Client: Which surface of the target does this nanobody cover?

Consultant: A helical face, rich in glutamine and alanine with scattered charged residues, on the lysozyme inhibitor LprI N-terminal domain-containing protein from Neisseria bacilliformis. Every structure and outcome here reflects a prediction model's view of the interface, not a laboratory measurement.

Client: The target sequence is: MSNPTSKTGTVLLFLFASANAFADAMPLEHTIRDACSDRHFAQVDVQACIKQNADRSETVWQNAQAQTIAKIKQWDEEQRYKDAALQKYAAAEQSFAAYRNRYCDWAASLGGGAIGTARTMRKNACIAEQNRTHAKQVQEIMKNWTF

The starting nanobody, numbered sequentially rather than by an antibody scheme, is: EVQLLESGGGEVQPGGSLRLSCAASGFTFKLYFMSWYRQAPGKQREWVSTIGITGGLIYAESVKGRFTISRDNAKNTLYLQMSSLRAEDTAVYYCAATGFDGTDIDVTDNDGYDYWGQGTLVTVKP

A model of the two together, with the target as the first chain:
């Protein structure tokens, strides 16, 4: 029934292929654009689909922020250190928001001057990617932080 | 002591506009998630919109494109600009604030909100 001789192979498979589903070869931004284009024929519907992904990514990011703040408040430490951690976290999140806006403006500009709607779609897909990736990184840090 | 004081409610015709304000005191406003909720007569309290600590905006589907949430951290004030008002927008509107202290956090869930105002009535005439 069990395959004890395949345990080493299972670990290798876990490291190489089956465990790394989120390491897609294509950027998440590109995947979002393709999925929305595959679902919709009308350009207005493609734009709405991508915008919805960006809107959902804001909720994902805010939920990750809330989780981080909650865990810092539960920290078994003196209040002055918890306050410092919260203030530094809020400042880091503000810096990410500013970086993301400038980065996605630049990324959208790589579509050239052809059409304004394509630029908006590129920017919104970029925002969705950046918010989700950042939220995941914060969640991994907090998952590994124990007290 | 924490206070949230809403203002700006009133009667308006369909298609009209109102701007709600919520003056906050007694907590570090810029570090709190701020939301608007509403409760129509005989209905459950319903989430309307959230503005996060970085100014990110989230809206309920029923109000997207018609309502704009904003905050002024220097004035400790939350706003809701409402336009294209409909009869179904008639409700008492509540300002809510949370710093969150739970582990399963949804910023749209009213159970996660620590502080609530008394509400301001918005009536959209039939």
């Amino acid at each position: 029934m069990s395959n004890p001789t395949s345990k080493t192979g299972t670990v290798l498979l876990f490291l190489f292929a089956s465990a790394n589903a989120f390491a897609d070869a294509m950027p998440l931004e590109h995947t979002i654009r393709d999925a929305c284009s595959d679902r919709h024929f009308a350009q207005v519907d493609v734009q709405a689909c991508i915008k919805q992904n960006a809107d959902r990514s804001e909720t994902v990011w805010q939920n990750a922020q809330a989780q981080t703040i909650a865990k810092i408040k539960q920290w078994d430490e003196e209040q002055r250190y918890k306050d410092a951690a919260l203030q530094k976290y809020a400042a880091a999140e503000q810096s990410f928001a500013a970086y993301r806006n400038r980065y996605c403006d630049w990324a959208a500009s790589l579509g050239g001057g052809a059409i304004g709607t394509a630029r908006t779609m590129r920017k919104n897909a970029c925002i969705a990617e950046q918010n989700r990736t950042h939220a995941k990184q914060v969640q991994e840090i907090m998952k590994n932080w124990t007290f | 002591e924490v206070q949230l004081l809403e203002s700006g409610g009133g009667e308006v015709q369909p298609g009209g506009s109102l701007r709600l304000s919520c003056a906050a005191s007694g907590f570090t406003f810029k570090l709190y998630f701020m939301s608007w909720y509403r409760q129509a007569p005989g209905k459950q309290r319903e989430w309307v919109s959230t503005i996060g600590i970085t100014g990110g905006l989230i809206y309920a589907e029923s109000v997207k494109g018609r309502f704009t949430i904003s905050r002024d951290n220097a004035k400790n004030t939350l706003y809701l600009q409402m336009s294209s008002l409909r009869a179904e927008d008639t409700a008492v509107y509540y300002c809510a604030a949370t710093g969150f202290d739970g582990t399963d956090i949804d910023v749209t869930d009213n159970d996660g909100y620590d502080y609530w105002g008394q509400g301001t009535l918005v009536t959209v005439k039939p």

With that as the baseline, would the T54V plus I58K mutant be a stronger or a weaker candidate for binding?

Consultant: Far weaker, the prediction says. In the baseline's CDR2, Thr54 rests against target Trp61, Glu93 and Gln94, and Ile58 against target Glu58, Thr59 and Gln62. The mutant removes a hydroxyl and adds a charge. It has no reliable placement, and the two effects cannot be separated.

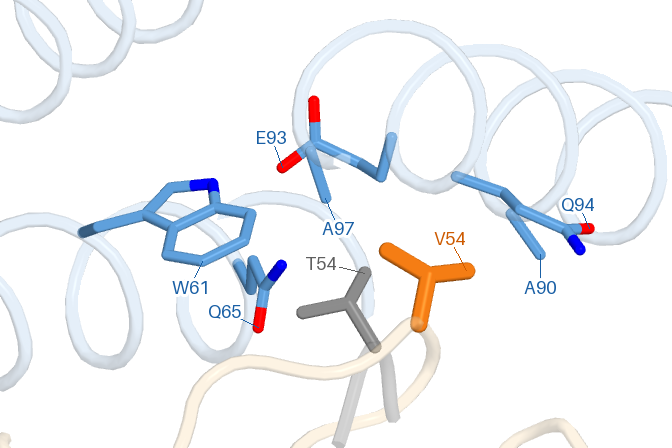
The T54V change, old side chain gray and new orange, with target residues including Trp61, Glu93 and Gln94 in blue. Throughout, dashed lines are the polar contacts of just the one model drawn; some don't hold up in repeat predictions, and the text doesn't count them.

Client: In which direction does F33L shift affinity?

Consultant: Predicted affinity drops steeply. Phe33 in CDR1 lies against target Gln62 and Gln65, and with leucine the binder finds no convincing position. A flat ring probably covers those glutamines better than a smaller, branched side chain.

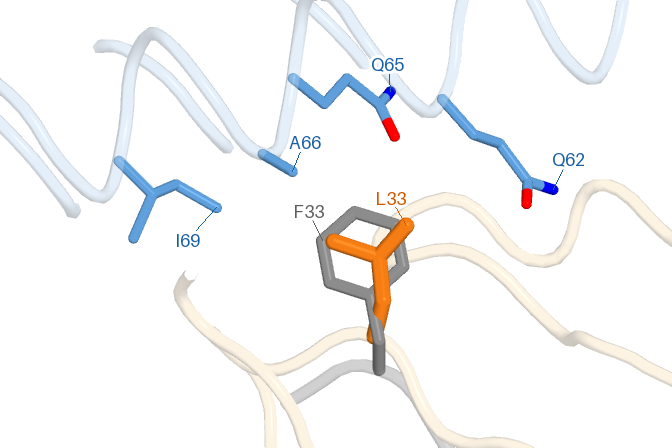
F33L with target Gln62, Gln65, Ala66 and Ile69.

Client: What consequence do I53L and G99S together have for binding?

Consultant: Modelled binding becomes much weaker. Ile53 in CDR2 touches target Gln65 and hydrogen-bonds through its backbone to Gln94, while the backbone of Gly99 in CDR3 bonds to target Lys73. The mutant's contacts are uncertain, and either change could be responsible.

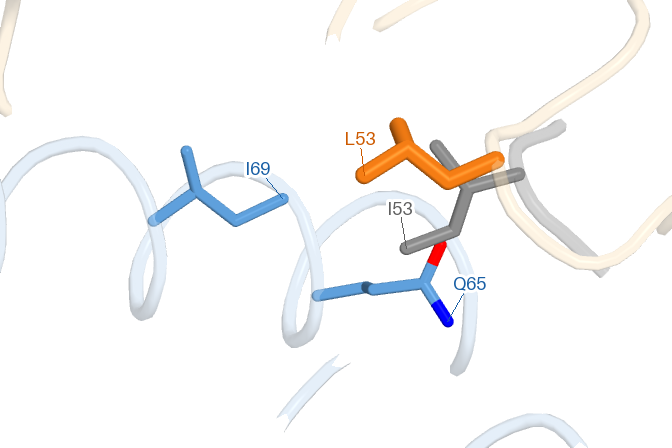
I53L with target Gln65 and Ile69.

Client: Would G99S with F100Y make a stronger or a weaker candidate?

Consultant: A far weaker one, as computed. Next to Gly99 and its bond to target Lys73, binder Phe100 sits on target Ala66. Serine may restrict the loop, or tyrosine's hydroxyl may suit that nonpolar spot poorly, but there is no trustworthy complex to settle it.

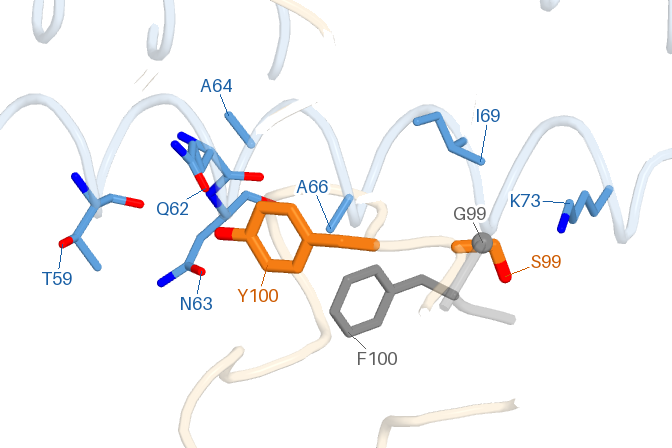
G99S and F100Y laid onto the baseline's pose, with target residues including Ala66, Ile69 and Lys73.

Client: Which way does G56L move affinity?

Consultant: Sharply downward in the prediction. Gly56 in CDR2 hydrogen-bonds through its backbone to target Gln62, and the mutant has no settled binding position. Such a close backbone approach plausibly leaves little room for leucine.

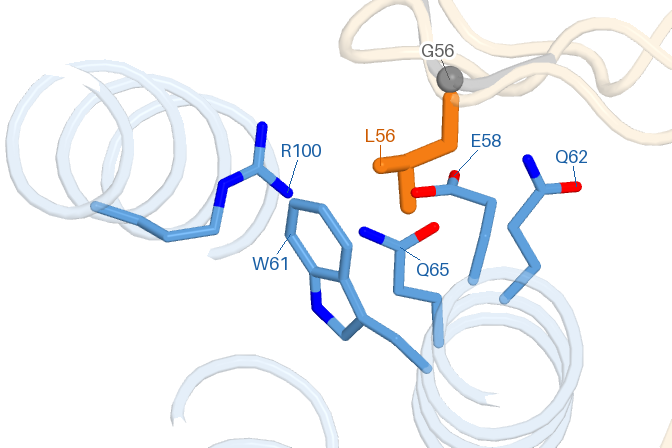
G56L overlaid on the baseline's pose, with target residues including Trp61, Gln62 and Gln65.

Client: What do T50Q and G102I do to binding?

Consultant: It is expected to weaken greatly. Thr50 in CDR2 only grazes target Gln62, as Gly102 in CDR3 does target Ala70 and Gln74. Added bulk at either site might crowd the interface or reshape a loop, though the mutant cannot be placed well enough to tell.

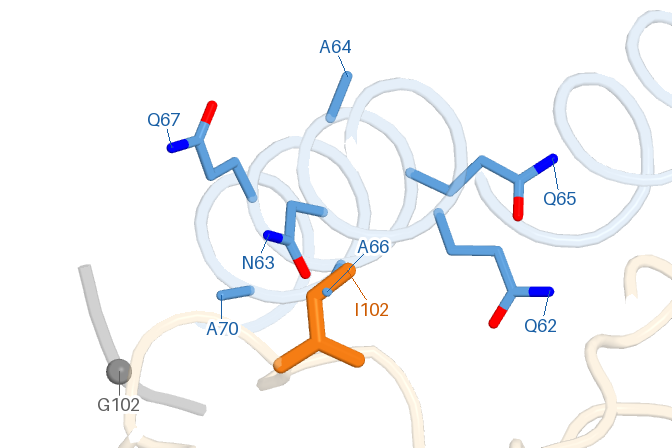
G102I laid onto the baseline's pose, with target residues including Ala66, Gln67 and Ala70.

Client: Is the Y32K mutant a stronger or a weaker candidate?

Consultant: Much weaker, by prediction, with no dependable pose. Tyr32 in CDR1 merely brushes target Lys73, which hardly explains so large a loss. Repulsion between the lysines is one possibility, and lost aromatic support for the loop is another.

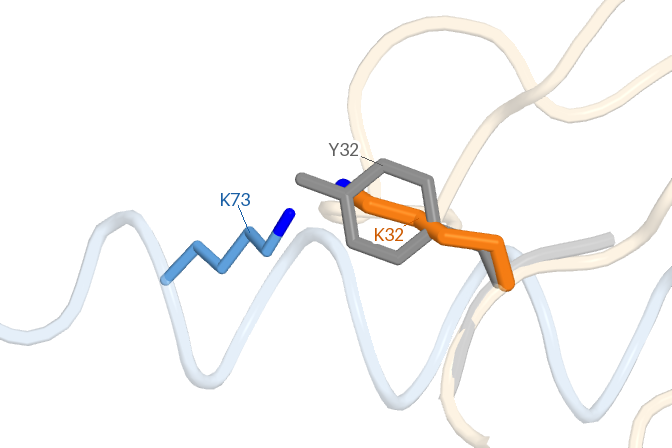
Y32K overlaid on the baseline's pose, with target Lys73.

Client: In which direction does I53L alone shift affinity?

Consultant: Computed affinity falls, though less than with G99S alongside, so that serine probably does harm of its own. Leucine moves the branch point of the side chain that meets target Gln65, and the binder's placement becomes unclear. Shape seems to matter beyond hydrophobicity.

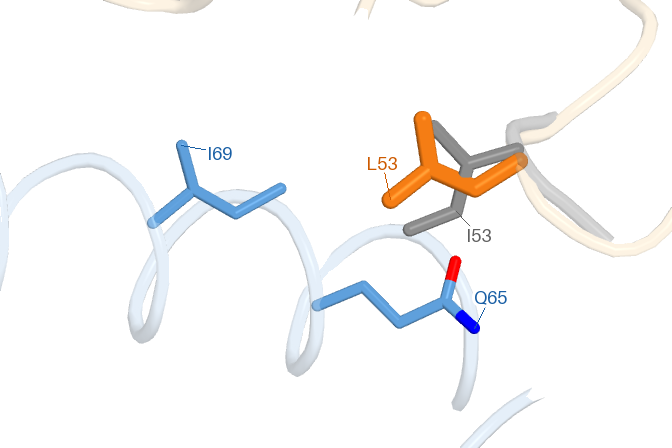
I53L with target Gln65 and Ile69.

Client: What consequence does I53H have?

Consultant: Predicted binding becomes far weaker. Neither the packing against target Gln65 nor the backbone bond to Gln94 can be confirmed in this mutant. A polar ring departs further from isoleucine than leucine does, which may explain the larger penalty.

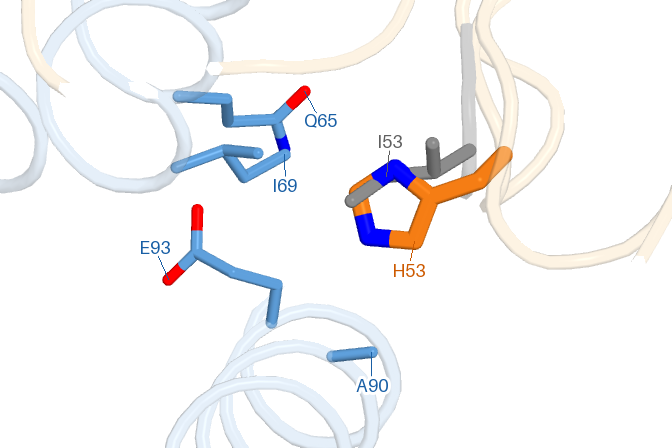
I53H laid onto the baseline's pose, with target Gln65, Ile69, Ala90 and Glu93.

Client: Would I58L be stronger or weaker?

Consultant: Far weaker, according to the model. Binder Ile58 fits against target Glu58, Thr59 and Gln62, whereas its isomer yields no credible complex. Branching next to the backbone may matter here, and the earlier lysine also lacks it.

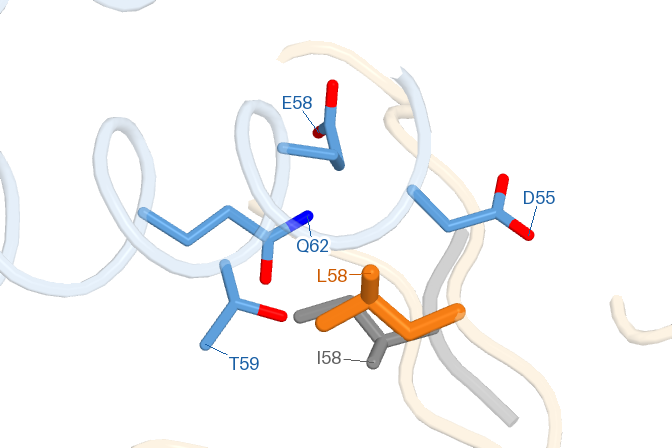
I58L with target Asp55, Glu58, Thr59 and Gln62.

Client: Where does T54P send affinity?

Consultant: A long way down, as predicted. Proline removes the hydroxyl and backbone NH from the binder residue facing target Trp61, Glu93 and Gln94, and no clear pose emerges. It may distort the CDR2 turn. The starting design remains the baseline.

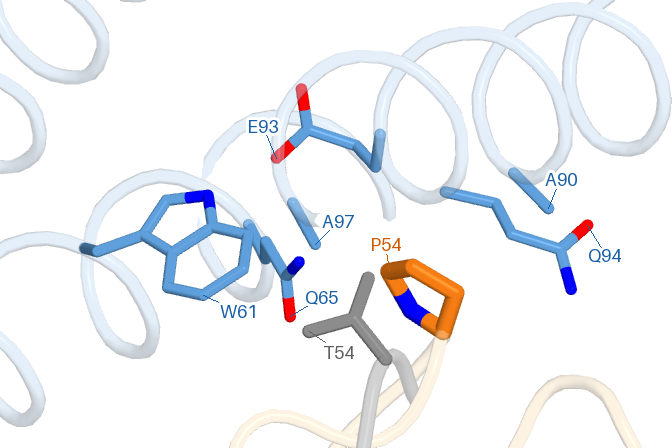
T54P with target residues including Trp61, Glu93 and Gln94.

Client: What does L57T do to binding?

Consultant: Modelled binding becomes stronger, and this mutant is the new baseline. Both leucine and threonine at this CDR2 position only skim target Glu58 and Gln62, and binder Ile53 even loses its packing against target Gln65. The contacts don't explain the gain, though threonine might favor the local strand conformation.

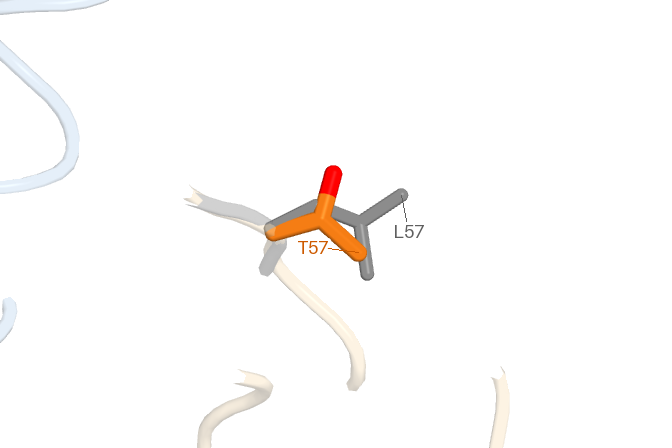
L57T, with no target residue close enough to draw.

Client: On that baseline, would T54V alone be a stronger or a weaker candidate?

Consultant: Weaker, the model suggests. Valine still meets target Trp61, Glu93 and Gln94, and binder Phe33 gains contact with target Ala66. However, binder Ile53 trades target Ala90 for Gln65 and loses its backbone bond to Gln94. Since valine nearly matches threonine's shape, the hydroxyl probably helps align this loop.

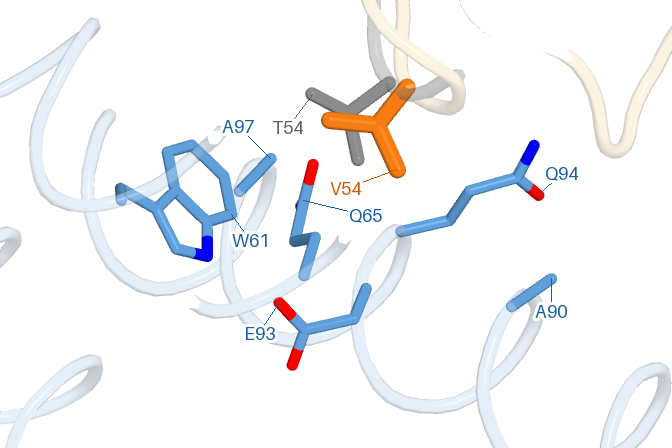
T54V with target residues including Trp61, Ala90 and Gln94.

Client: Which way does D106F shift affinity?

Consultant: Predicted affinity plunges. Asp106 in CDR3 lightly touches target Asn63, while phenylalanine lies against target Thr31 with the binder in a different pose. Its new contact therefore reflects another binding arrangement, one that fares much worse.

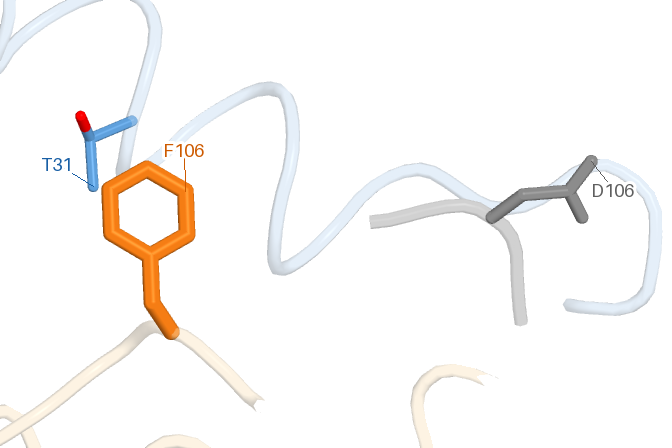
D106F with target Thr31, the old binder laid onto the new pose.

Client: What follows from G56R together with V107S?

Consultant: Much weaker computed binding, and no reliable placement. In the baseline, Gly56 bonds to target Gln62, while Val107 in CDR3 leans on that glutamine and makes a backbone hydrogen bond to target Asn63. Arginine may crowd the site, as suspected for leucine, and serine offers less nonpolar surface, but neither change is isolated.

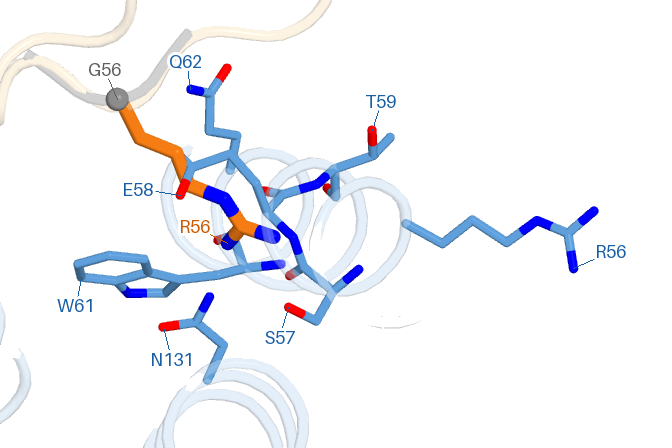
G56R overlaid on the baseline's pose, with target residues including Glu58, Trp61 and Gln62.

Client: Would D104G make a stronger or a weaker candidate?

Consultant: Stronger, by prediction, so it joins L57T in the baseline. Neither residue at this CDR3 position keeps a lasting contact with the target, and binder Ile58 stops packing against target Gln62, so the contacts offer no explanation. Glycine may ease a turn or reduce repulsion within this acidic loop.

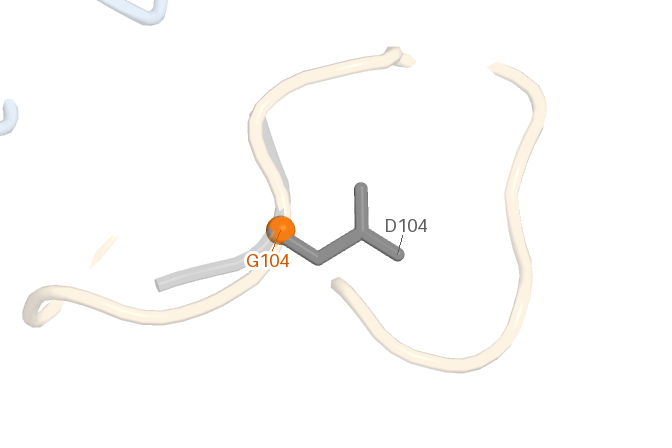
D104G, with no target residue near enough to show.

Client: In which direction do I105H and N110E move affinity?

Consultant: Upward, as modelled, and both CDR3 changes enter the baseline. Binder Ile105 rests on target Gln67 beforehand, while histidine only grazes target Asn63, Ala66 and Gln67. Binder position 110 has no persistent target contact either way. The contacts leave the gain unexplained, and neither change can be credited alone.

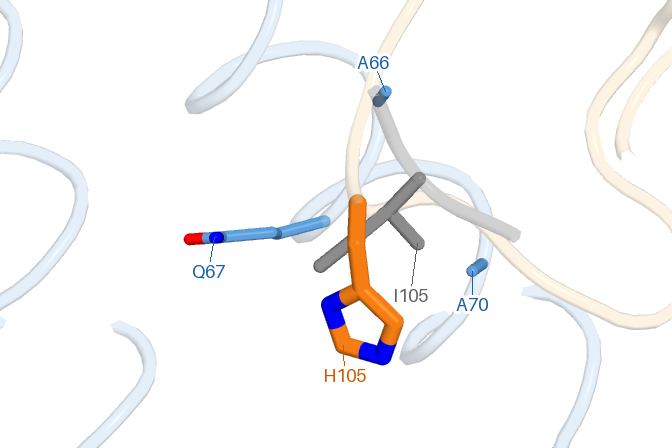
I105H with target Ala66, Gln67 and Ala70.

Client: What consequence does F100L have?

Consultant: Binding is predicted to weaken, so the baseline stays. Binder Phe100 spans target Ala66, Ile69 and Ala70, whereas leucine misses Ala70. Binder Ile53 regains target Gln65, but that apparently fails to offset the poorer coverage of this nonpolar patch.

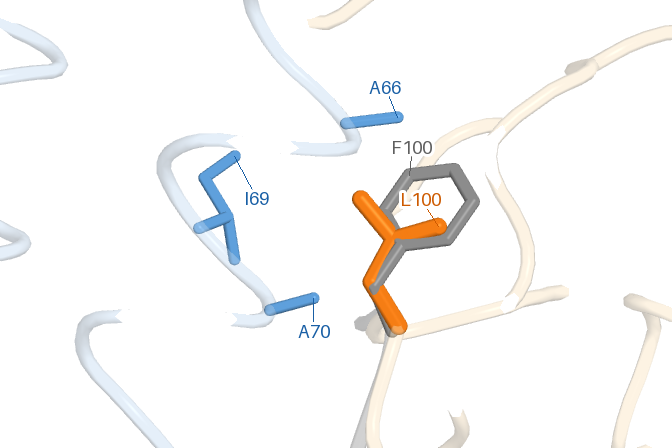
F100L with target Ala66, Ile69 and Ala70.

Client: Which design comes out best overall?

Consultant: The one carrying L57T, D104G, I105H and N110E. It ranks far above the start in predicted binding, with a confidently modelled interface.

Its sequence is: EVQLLESGGGEVQPGGSLRLSCAASGFTFKLYFMSWYRQAPGKQREWVSTIGITGGTIYAESVKGRFTISRDNAKNTLYLQMSSLRAEDTAVYYCAATGFDGTGHDVTDEDGYDYWGQGTLVTVKP

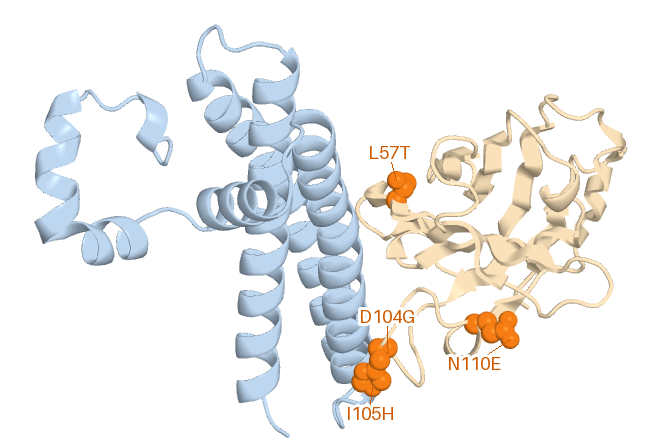
The whole final complex, target pale blue and binder pale orange, with side chains that differ from the start as orange spheres.

Client: So what does this target want from a binder?

Consultant: The predictions favor phenylalanine at binder position 33, over target Gln62 and Gln65, and at position 100, over target Ala66, Ile69 and Ala70. In CDR2 they favor side chains branched next to the backbone: Ile53 against target Ala90, Thr54 with its hydroxyl by target Trp61, Glu93 and Gln94, and Ile58 against target Glu58 and Thr59.

Around that packing, the backbones of binder Ile53, Gly56, Gly99, Gly102 and Val107 hydrogen-bond to target Gln94, Gln62, Lys73, Gln74 and Asn63, respectively. Those glycines look best kept, although only Gly56 is changed alone. Binder Lys64 and Asp101 form salt bridges with target Asp55 and Lys73, whose importance no mutant tests.

The predictions disfavor leucine in place of those phenylalanines or isoleucines, bulk at binder position 56, histidine at 53, valine or proline at 54, lysine at 32 and phenylalanine at 106. They favor preserving the central contacts and adjusting the margins of CDR2 and CDR3 with small or polar residues.